Side-chain requirements of a minibinder against the crossover junction endodeoxyribonuclease RusA

The starting design was a 64-residue minibinder, modelled with its fourth strand paired against a strand near the N-terminus of its target, the crossover junction endodeoxyribonuclease RusA. All structures and outcomes described here were computed, and none was measured experimentally.

Target sequence: MQQFSITIPSKLVISSNRQAHVWLRKKLKDHCAEIIPKLAKTIEPVGKATIHVGVTKRTNNRYDPVNLTDTAKPIVDQLVKAGVLDEDDHRHVFGPWLYHKGIDRQLVDAMRFTVVLTDYTPDTPF

Starting binder sequence: MSLFERALKAMLSGPPKEVREKEDHVIKVFDSENGKYNVINYFPEDDAYAFFETNEERLKELLQ

The predicted pose of the binder on its target:
Amino acid sequence: MQQFSITIPSKLVISSNRQAHVWLRKKLKDHCAEIIPKLAKTIEPVGKATIHVGVTKRTNNRYDPVNLTDTAKPIVDQLVKAGVLDEDDHRHVFGPWLYHKGIDRQLVDAMRFTVVLTDYTPDTPF
Amino acid sequence: MSLFERALKAMLSGPPKEVREKEDHVIKVFDSENGKYNVINYFPEDDAYAFFETNEERLKELLQ
């Protein structure tokens, strides 16, 4: 198991509940491209993985973690670019599975995304 | 802080085998099973971290 965490300003978080302008998508992509390569240098390349993405917020306001899939996509893209994953298609990525991880009152206008890489096992109970 | 992050922090709260301070990040090293090591690599300015297990050879490269 390997994991990393990236803190994303709330203004860059993309939710499927709202239309995201092209400039917002670029700003999020640039934020991920600045940080994730530094983290990826230290984690082991795995080629393919099961990926969980835990969302940490400052407040307990209701939300649907799956609506943040478009925020998780540039994170996974950077894992491919950094060589941690060979590809981001269904044969290499099981997920990303977004879930509510918890609350951190020390966050300031930001959300934390904790990314956990485990063995690629696309096994579902159904 | 999430339950997982609290558990990770508690597991690594004992004395590290080694701490290496670099210009923009801190590397803490802990013993693991089977001659391996648990490593946390923290970037304070970005509030970002990586946590992973590695072998001695790769650890030497990280700490150079």

Along the paired strand, binder Y49 and F51 made backbone hydrogen bonds with target S5 and Q3, respectively, while binder D47 engaged target T7 and R112. Binder F43, D46, A48, A50, F52 and L62 lay against a target helix bearing I35, K38, L39 and T42. From the binder's helices, F4 reached target M1 and Q3, and R58 reached target E44. Each trial applied swaps to the best binder so far, termed the parent sequence, and was compared with it.

1. The F4Y, D46N and A48K swaps greatly reduced predicted affinity. Binder F4 had rested on target M1 and Q3, D46 had formed a salt bridge with target K38, and A48 had touched target L39. The variant could not be placed reliably. Removing an acid while adding lysine near target K38 may have been electrostatically unfavorable, although no swap was tested alone.

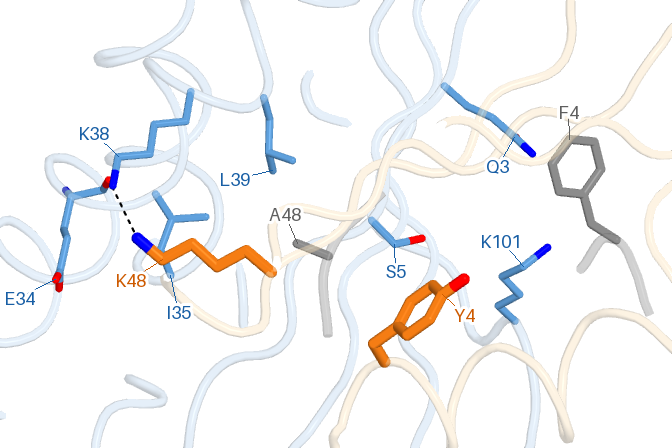
A48K and F4Y are shown with target Q3, K38 and L39, with old side chains gray, new ones orange and target residues blue. Dashes in these pictures mark polar contacts in a single prediction; only those that persist from model to model count as bonds in the text.

2. D47E, Y49S and F52L were predicted to disfavor complex formation strongly. All lay on the pairing strand, where binder D47 had bonded to target T7 and R112, Y49 to target Q3 and S5, and F52 had leaned on target T42. No dependable pose emerged. Glutamate kept the charge of aspartate, but its extra length may have suited the site poorly.

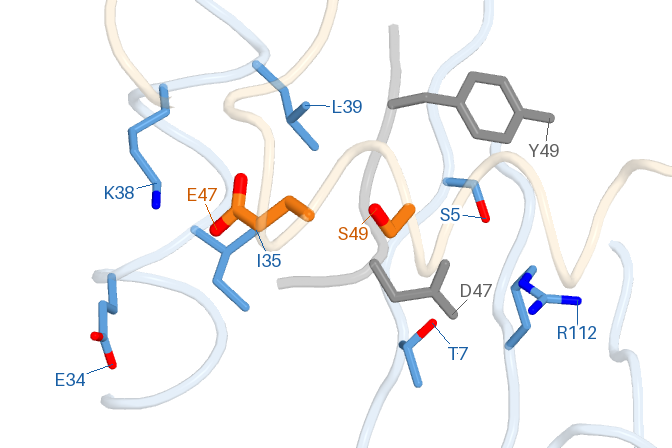
D47E and Y49S are overlaid on the parent pose with target S5, T7 and R112.

3. When Y49R and F52V were modelled, the complex was greatly destabilized. The swaps removed the aromatic rings at binder positions facing target S5 and T42, and the new arrangement was uncertain. Arginine may have been unwelcome near target R112, but its effect could not be separated from that of valine.

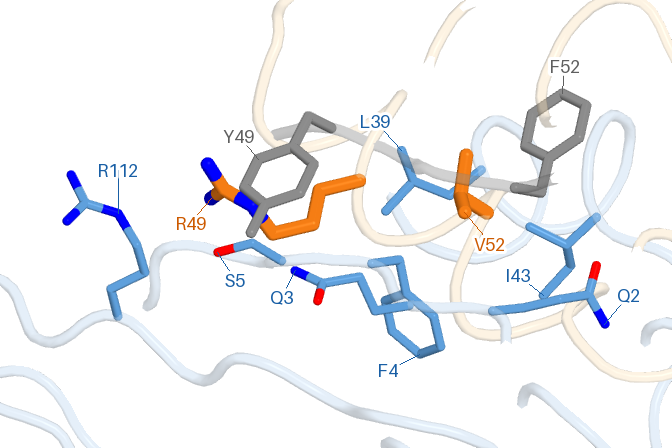
Y49R and F52V are overlaid on the parent pose with target Q3, S5, I43 and R112.

4. The variant carrying N41M, F43I and R58N was predicted to bind more loosely than the parent sequence. Binder M41 lay against target L39 and T42, whereas asparagine had only grazed the latter. Binder I43 kept contact with target K38 and L39, and N58 hydrogen-bonded to target E44, on which arginine had rested. These reasonable contacts did not explain the decline.

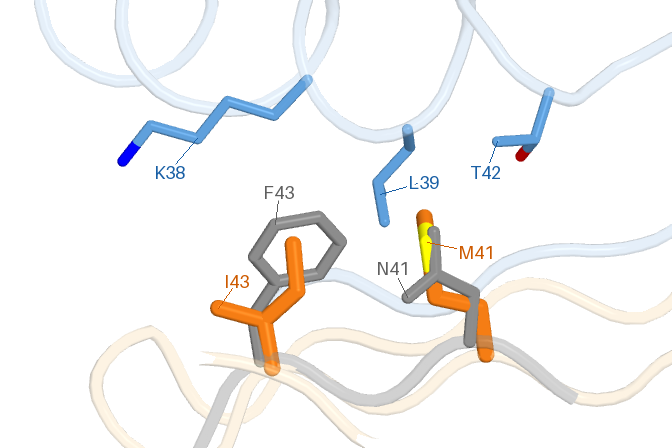
F43I and N41M are shown with target K38, L39 and T42.

5. For S2Q, E5L and A48F, the computed binding outlook was strongly negative. Binder S2 had made no lasting contact and E5 had only brushed target K101, whereas A48 sat directly against target L39. A phenyl ring may have been too large for that space, though no trustworthy pose was available to confirm crowding.

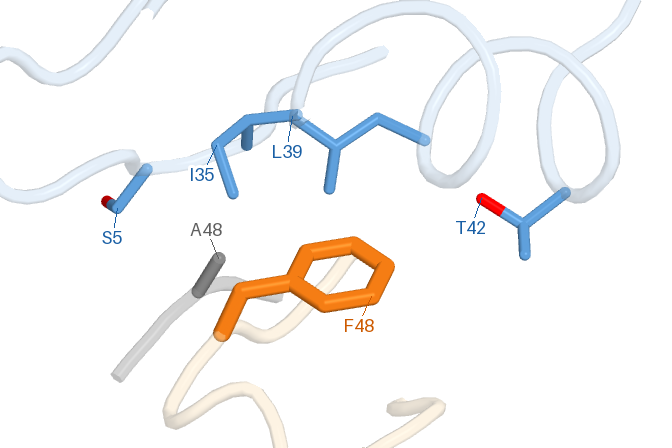
A48F is shown with target S5, I35, L39 and T42.

6. The A48L and L62Y swaps reduced predicted affinity. Both enlarged binder side chains that had already met the target helix, at L39 and T42 respectively, and the variant's placement was unresolved. Leucine was chemically compatible with its nonpolar neighbour, so any penalty at position 48 more plausibly came from size.

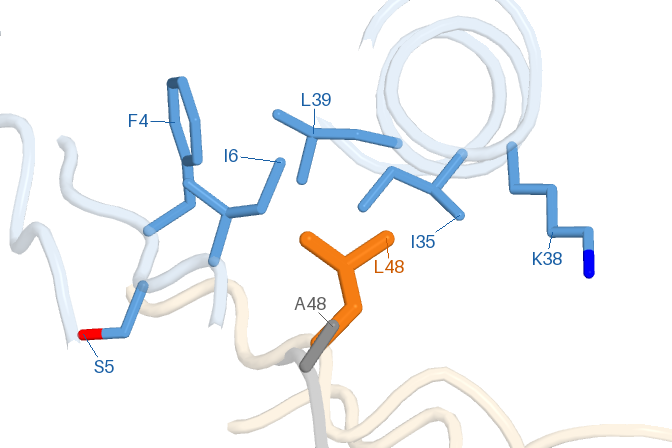
A48L is shown with target I6, I35 and L39.

7. Y49D, F51R and F52T were expected to disfavor complex formation markedly. Together they stripped the pairing strand of aromatic residues that had lain against target S5, Q3 and T42. The model gave no reliable new contacts, leaving it unclear whether one swap or the combined gain in polarity was responsible.

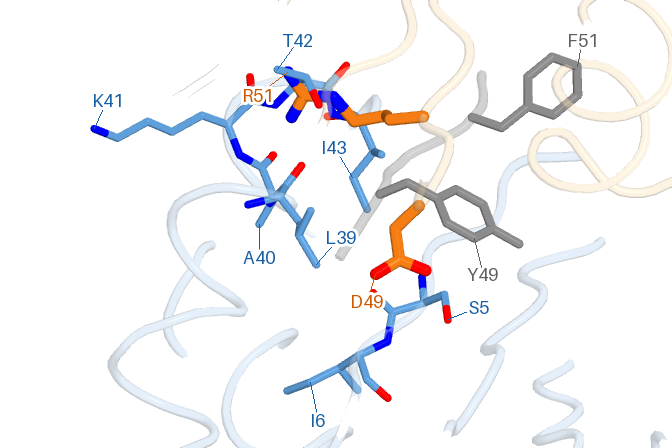
Y49D and F51R are overlaid on the parent pose with target S5, L39 and T42.

8. When A48T and Y49F were modelled, the complex was destabilized. Binder T48 touched target I6 as well as L39, while F49 kept its backbone pairing with target S5 but, lacking a hydroxyl, lost the hydrogen bond to target Q3. Binder N41 gained a hydrogen bond to target T42, and R58 ceased resting on target E44. The branched threonine may have shifted the fit.

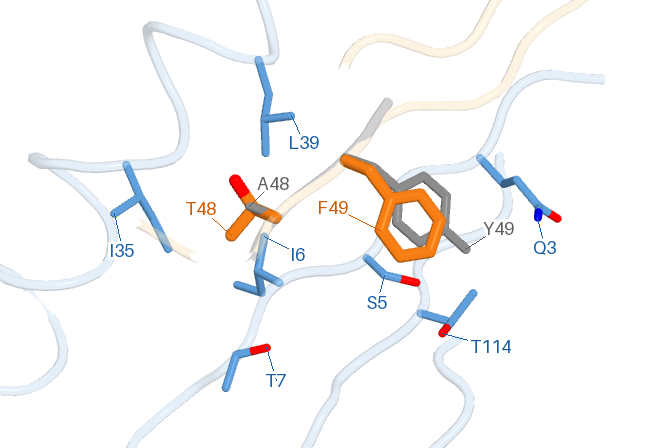
Y49F and A48T are shown with target Q3, S5, I6 and L39.

9. With E5D, D47I and A48R, the binder was predicted to be far looser than the parent sequence. Its position could not be established. Isoleucine could not reproduce the salt bridge from binder D47 to target R112, and arginine put a long, charged chain where alanine had met target L39. Either could account for the loss.

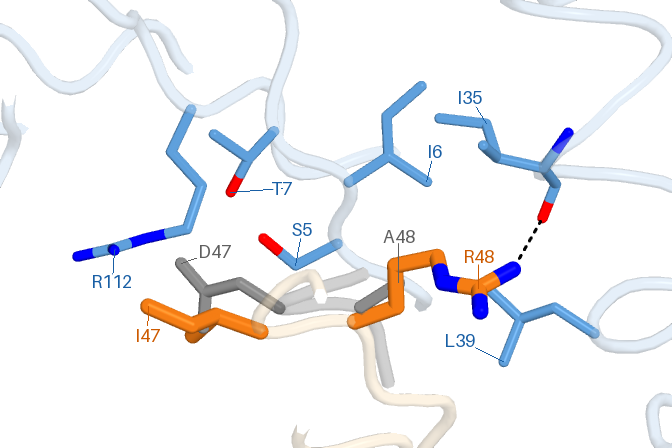
A48R and D47I are shown with target T7, L39 and R112.

10. For S32A and Y49D, the predicted effect on binding was roughly neutral. Binder position 32 had no persistent contact before or after. Binder D49 kept the backbone pairing and exchanged the hydrogen bond to target Q3 for one to target S5. Binder N41 gained a hydrogen bond to target T42, while R58 and L62 lost their packing against target E44 and T42. Gains and losses may have cancelled, and the starting design remained the parent sequence.

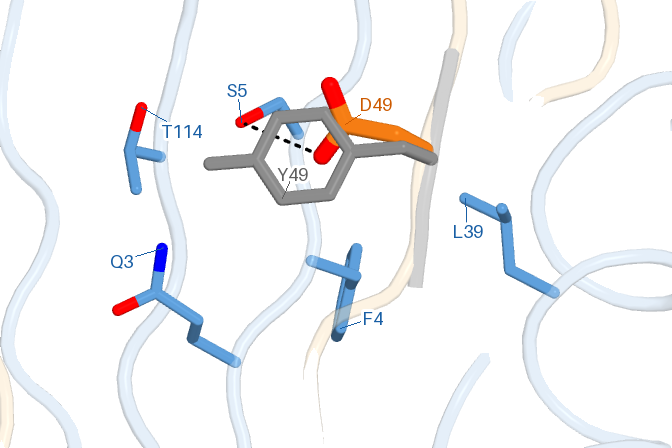
Y49D is shown with target Q3, S5 and T114.

11. The M11A and F52T swaps greatly enhanced predicted affinity. Where phenylalanine had leaned on target T42, binder T52 lay against target Q2 and hydrogen-bonded to it. Binder R58 gained a hydrogen bond to the backbone of target K41, although F51 lost its packing on target Q3. Threonine suits strands and offers glutamine a polar partner, which may explain the gain. Binder position 11 made no steady contact, but an indirect contribution could not be excluded. Both swaps entered the parent sequence.

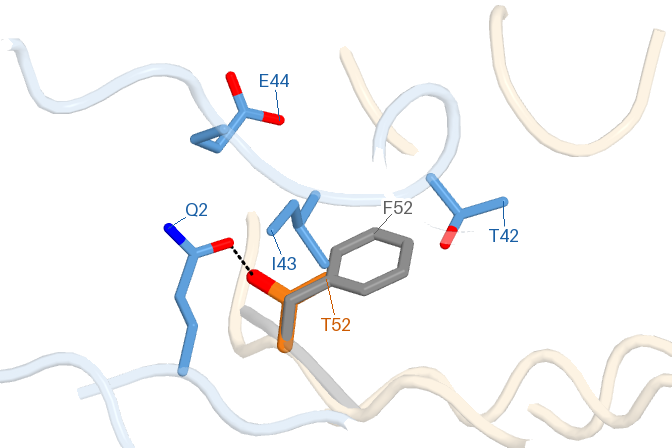
F52T is shown with target Q2, T42, I43 and E44.

12. F4Y, A48L and L62F were predicted to disfavor complex formation strongly. The binder residues replaced had touched target M1, L39 and T42, and no credible pose was found for their bulkier successors. The result again suggested limited room at position 48, although that site was never changed alone.

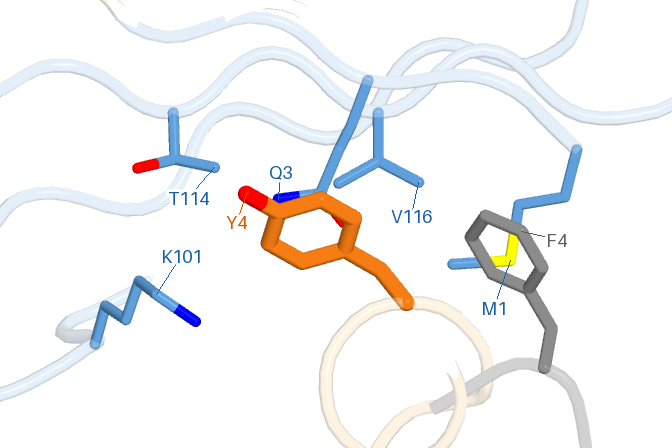
F4Y is overlaid on the parent pose with target M1, Q3 and V116.

13. When R58Y and L62N were modelled, the complex became less stable. Binder Y58 still met target E44 and bonded to the backbone of target I43, but lacked arginine's salt bridge to target E44 and its bond to the backbone of target K41. Binder N62 lost hold of target T42. These losses apparently outweighed a new contact between binder F4 and target V116.

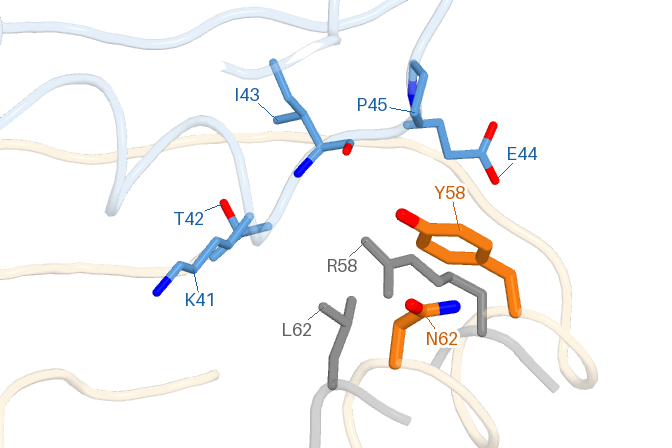
R58Y and L62N are shown with target K41, T42, I43 and E44.

14. The variant carrying D46N, Y49F and T52F was expected to bind far more loosely than the parent sequence. Binder N46 reduced the salt bridge with target K38 to a hydrogen bond. Binder F49, F52 and R58 lost hydrogen bonds to target Q3, Q2 and I43, respectively. Broader packing by binder F52 and A48, and a new bond from binder N41 to target T42, seemingly did not compensate.

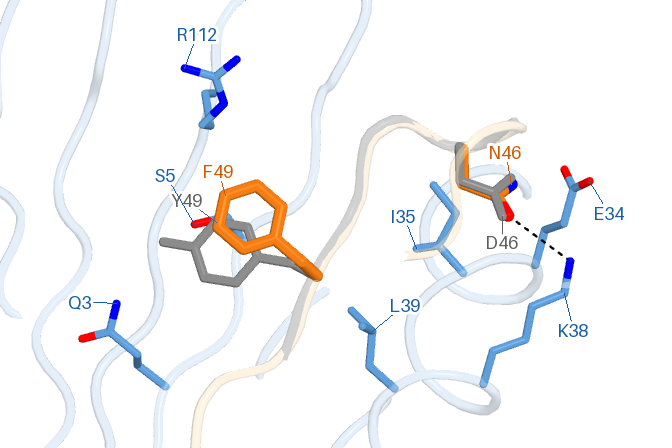
Y49F and D46N are shown with target Q3, S5, I35 and K38.

15. For F4V, F43E and A50N, the computed outlook was much poorer. Binder F4 had touched target M1, F43 had covered target K38, L39 and T42, and A50 had lightly contacted target residues including F4, L39 and I43. The variant had no well-defined pose, perhaps because polar groups were costly to bury against this largely nonpolar surface.

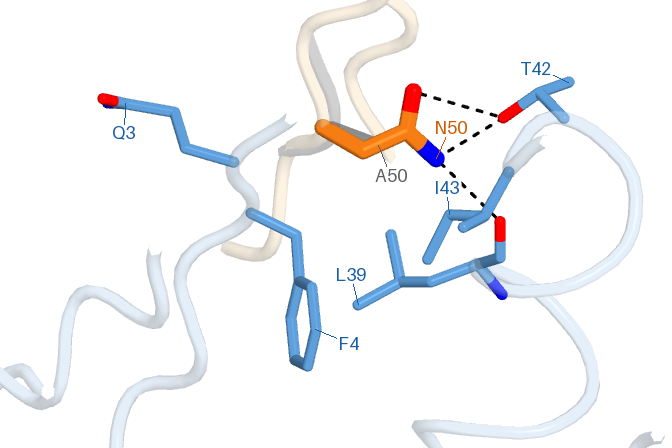
A50N is shown with target F4, L39, T42 and I43.

16. The S2N, Y49D and T54V swaps greatly enhanced predicted affinity. Binder D49 gave up the bond to target Q3 but kept the strand pairing and added hydrogen bonding to target S5, including its backbone. Binder V54 settled against target E44, which threonine had only skimmed, and N2 just reached target Y99. Elsewhere, binder F4 gained contact with target H52 and V116, and E5 formed a salt bridge with target K101. Because Y49D had been neutral alongside S32A, the gain probably depended on the accompanying swaps or the newer parent sequence. All three were retained.

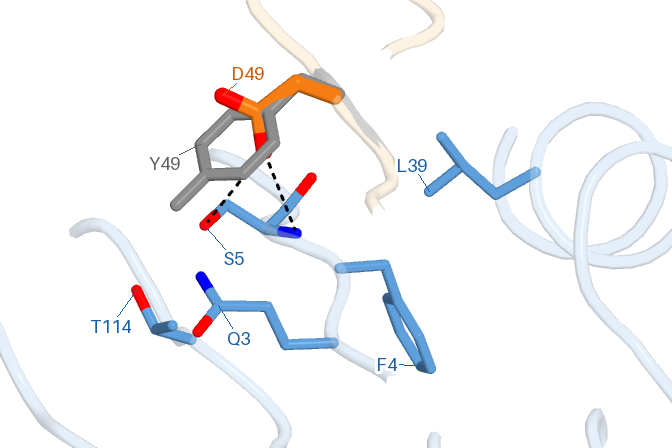
Y49D is shown with target Q3, F4 and S5.

The best design overall came from trial 16 and carried S2N, M11A, Y49D, F52T and T54V. Its interface was modelled with confidence, and it was predicted to bind far better than the starting design.

Final binder sequence: MNLFERALKAALSGPPKEVREKEDHVIKVFDSENGKYNVINYFPEDDADAFTEVNEERLKELLQ

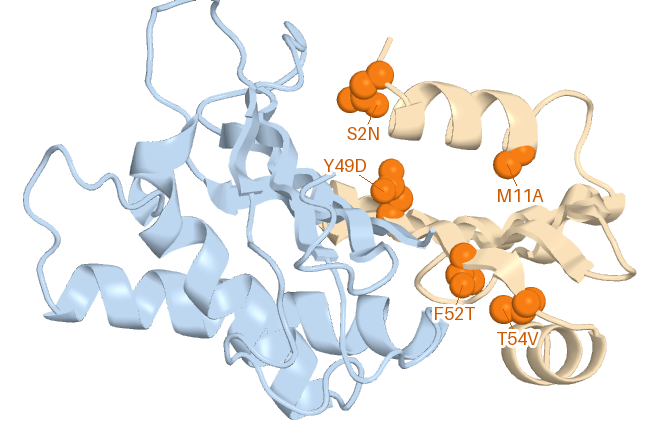
The final complex is shown with the target pale blue, the binder pale orange and side chains that differ from the start as orange spheres.

Taken together, the predictions favored a binder strand paired with target Q3 and S5 through positions 51 and 49 and furnished with short polar side chains: D47 for target T7 and R112, D49 for target S5, and T52 for target Q2. Context mattered, since D49 and T52 fared badly in the starting design when combined with F51R. Against the target helix, they favored hydrophobic binder F43 and L62, small A48 and A50, and acidic D46 opposite target K38. Binder R58 and V54 held the region around target E44, while binder F4 met target M1, H52 and V116, and binder E5 paired with target K101.

The predictions disfavored variants that enlarged binder position 48, put polar groups at 43 and 50, or replaced D46, D47, F51, R58 or L62. Because every trial combined swaps, these preferences remained inferences about individual positions.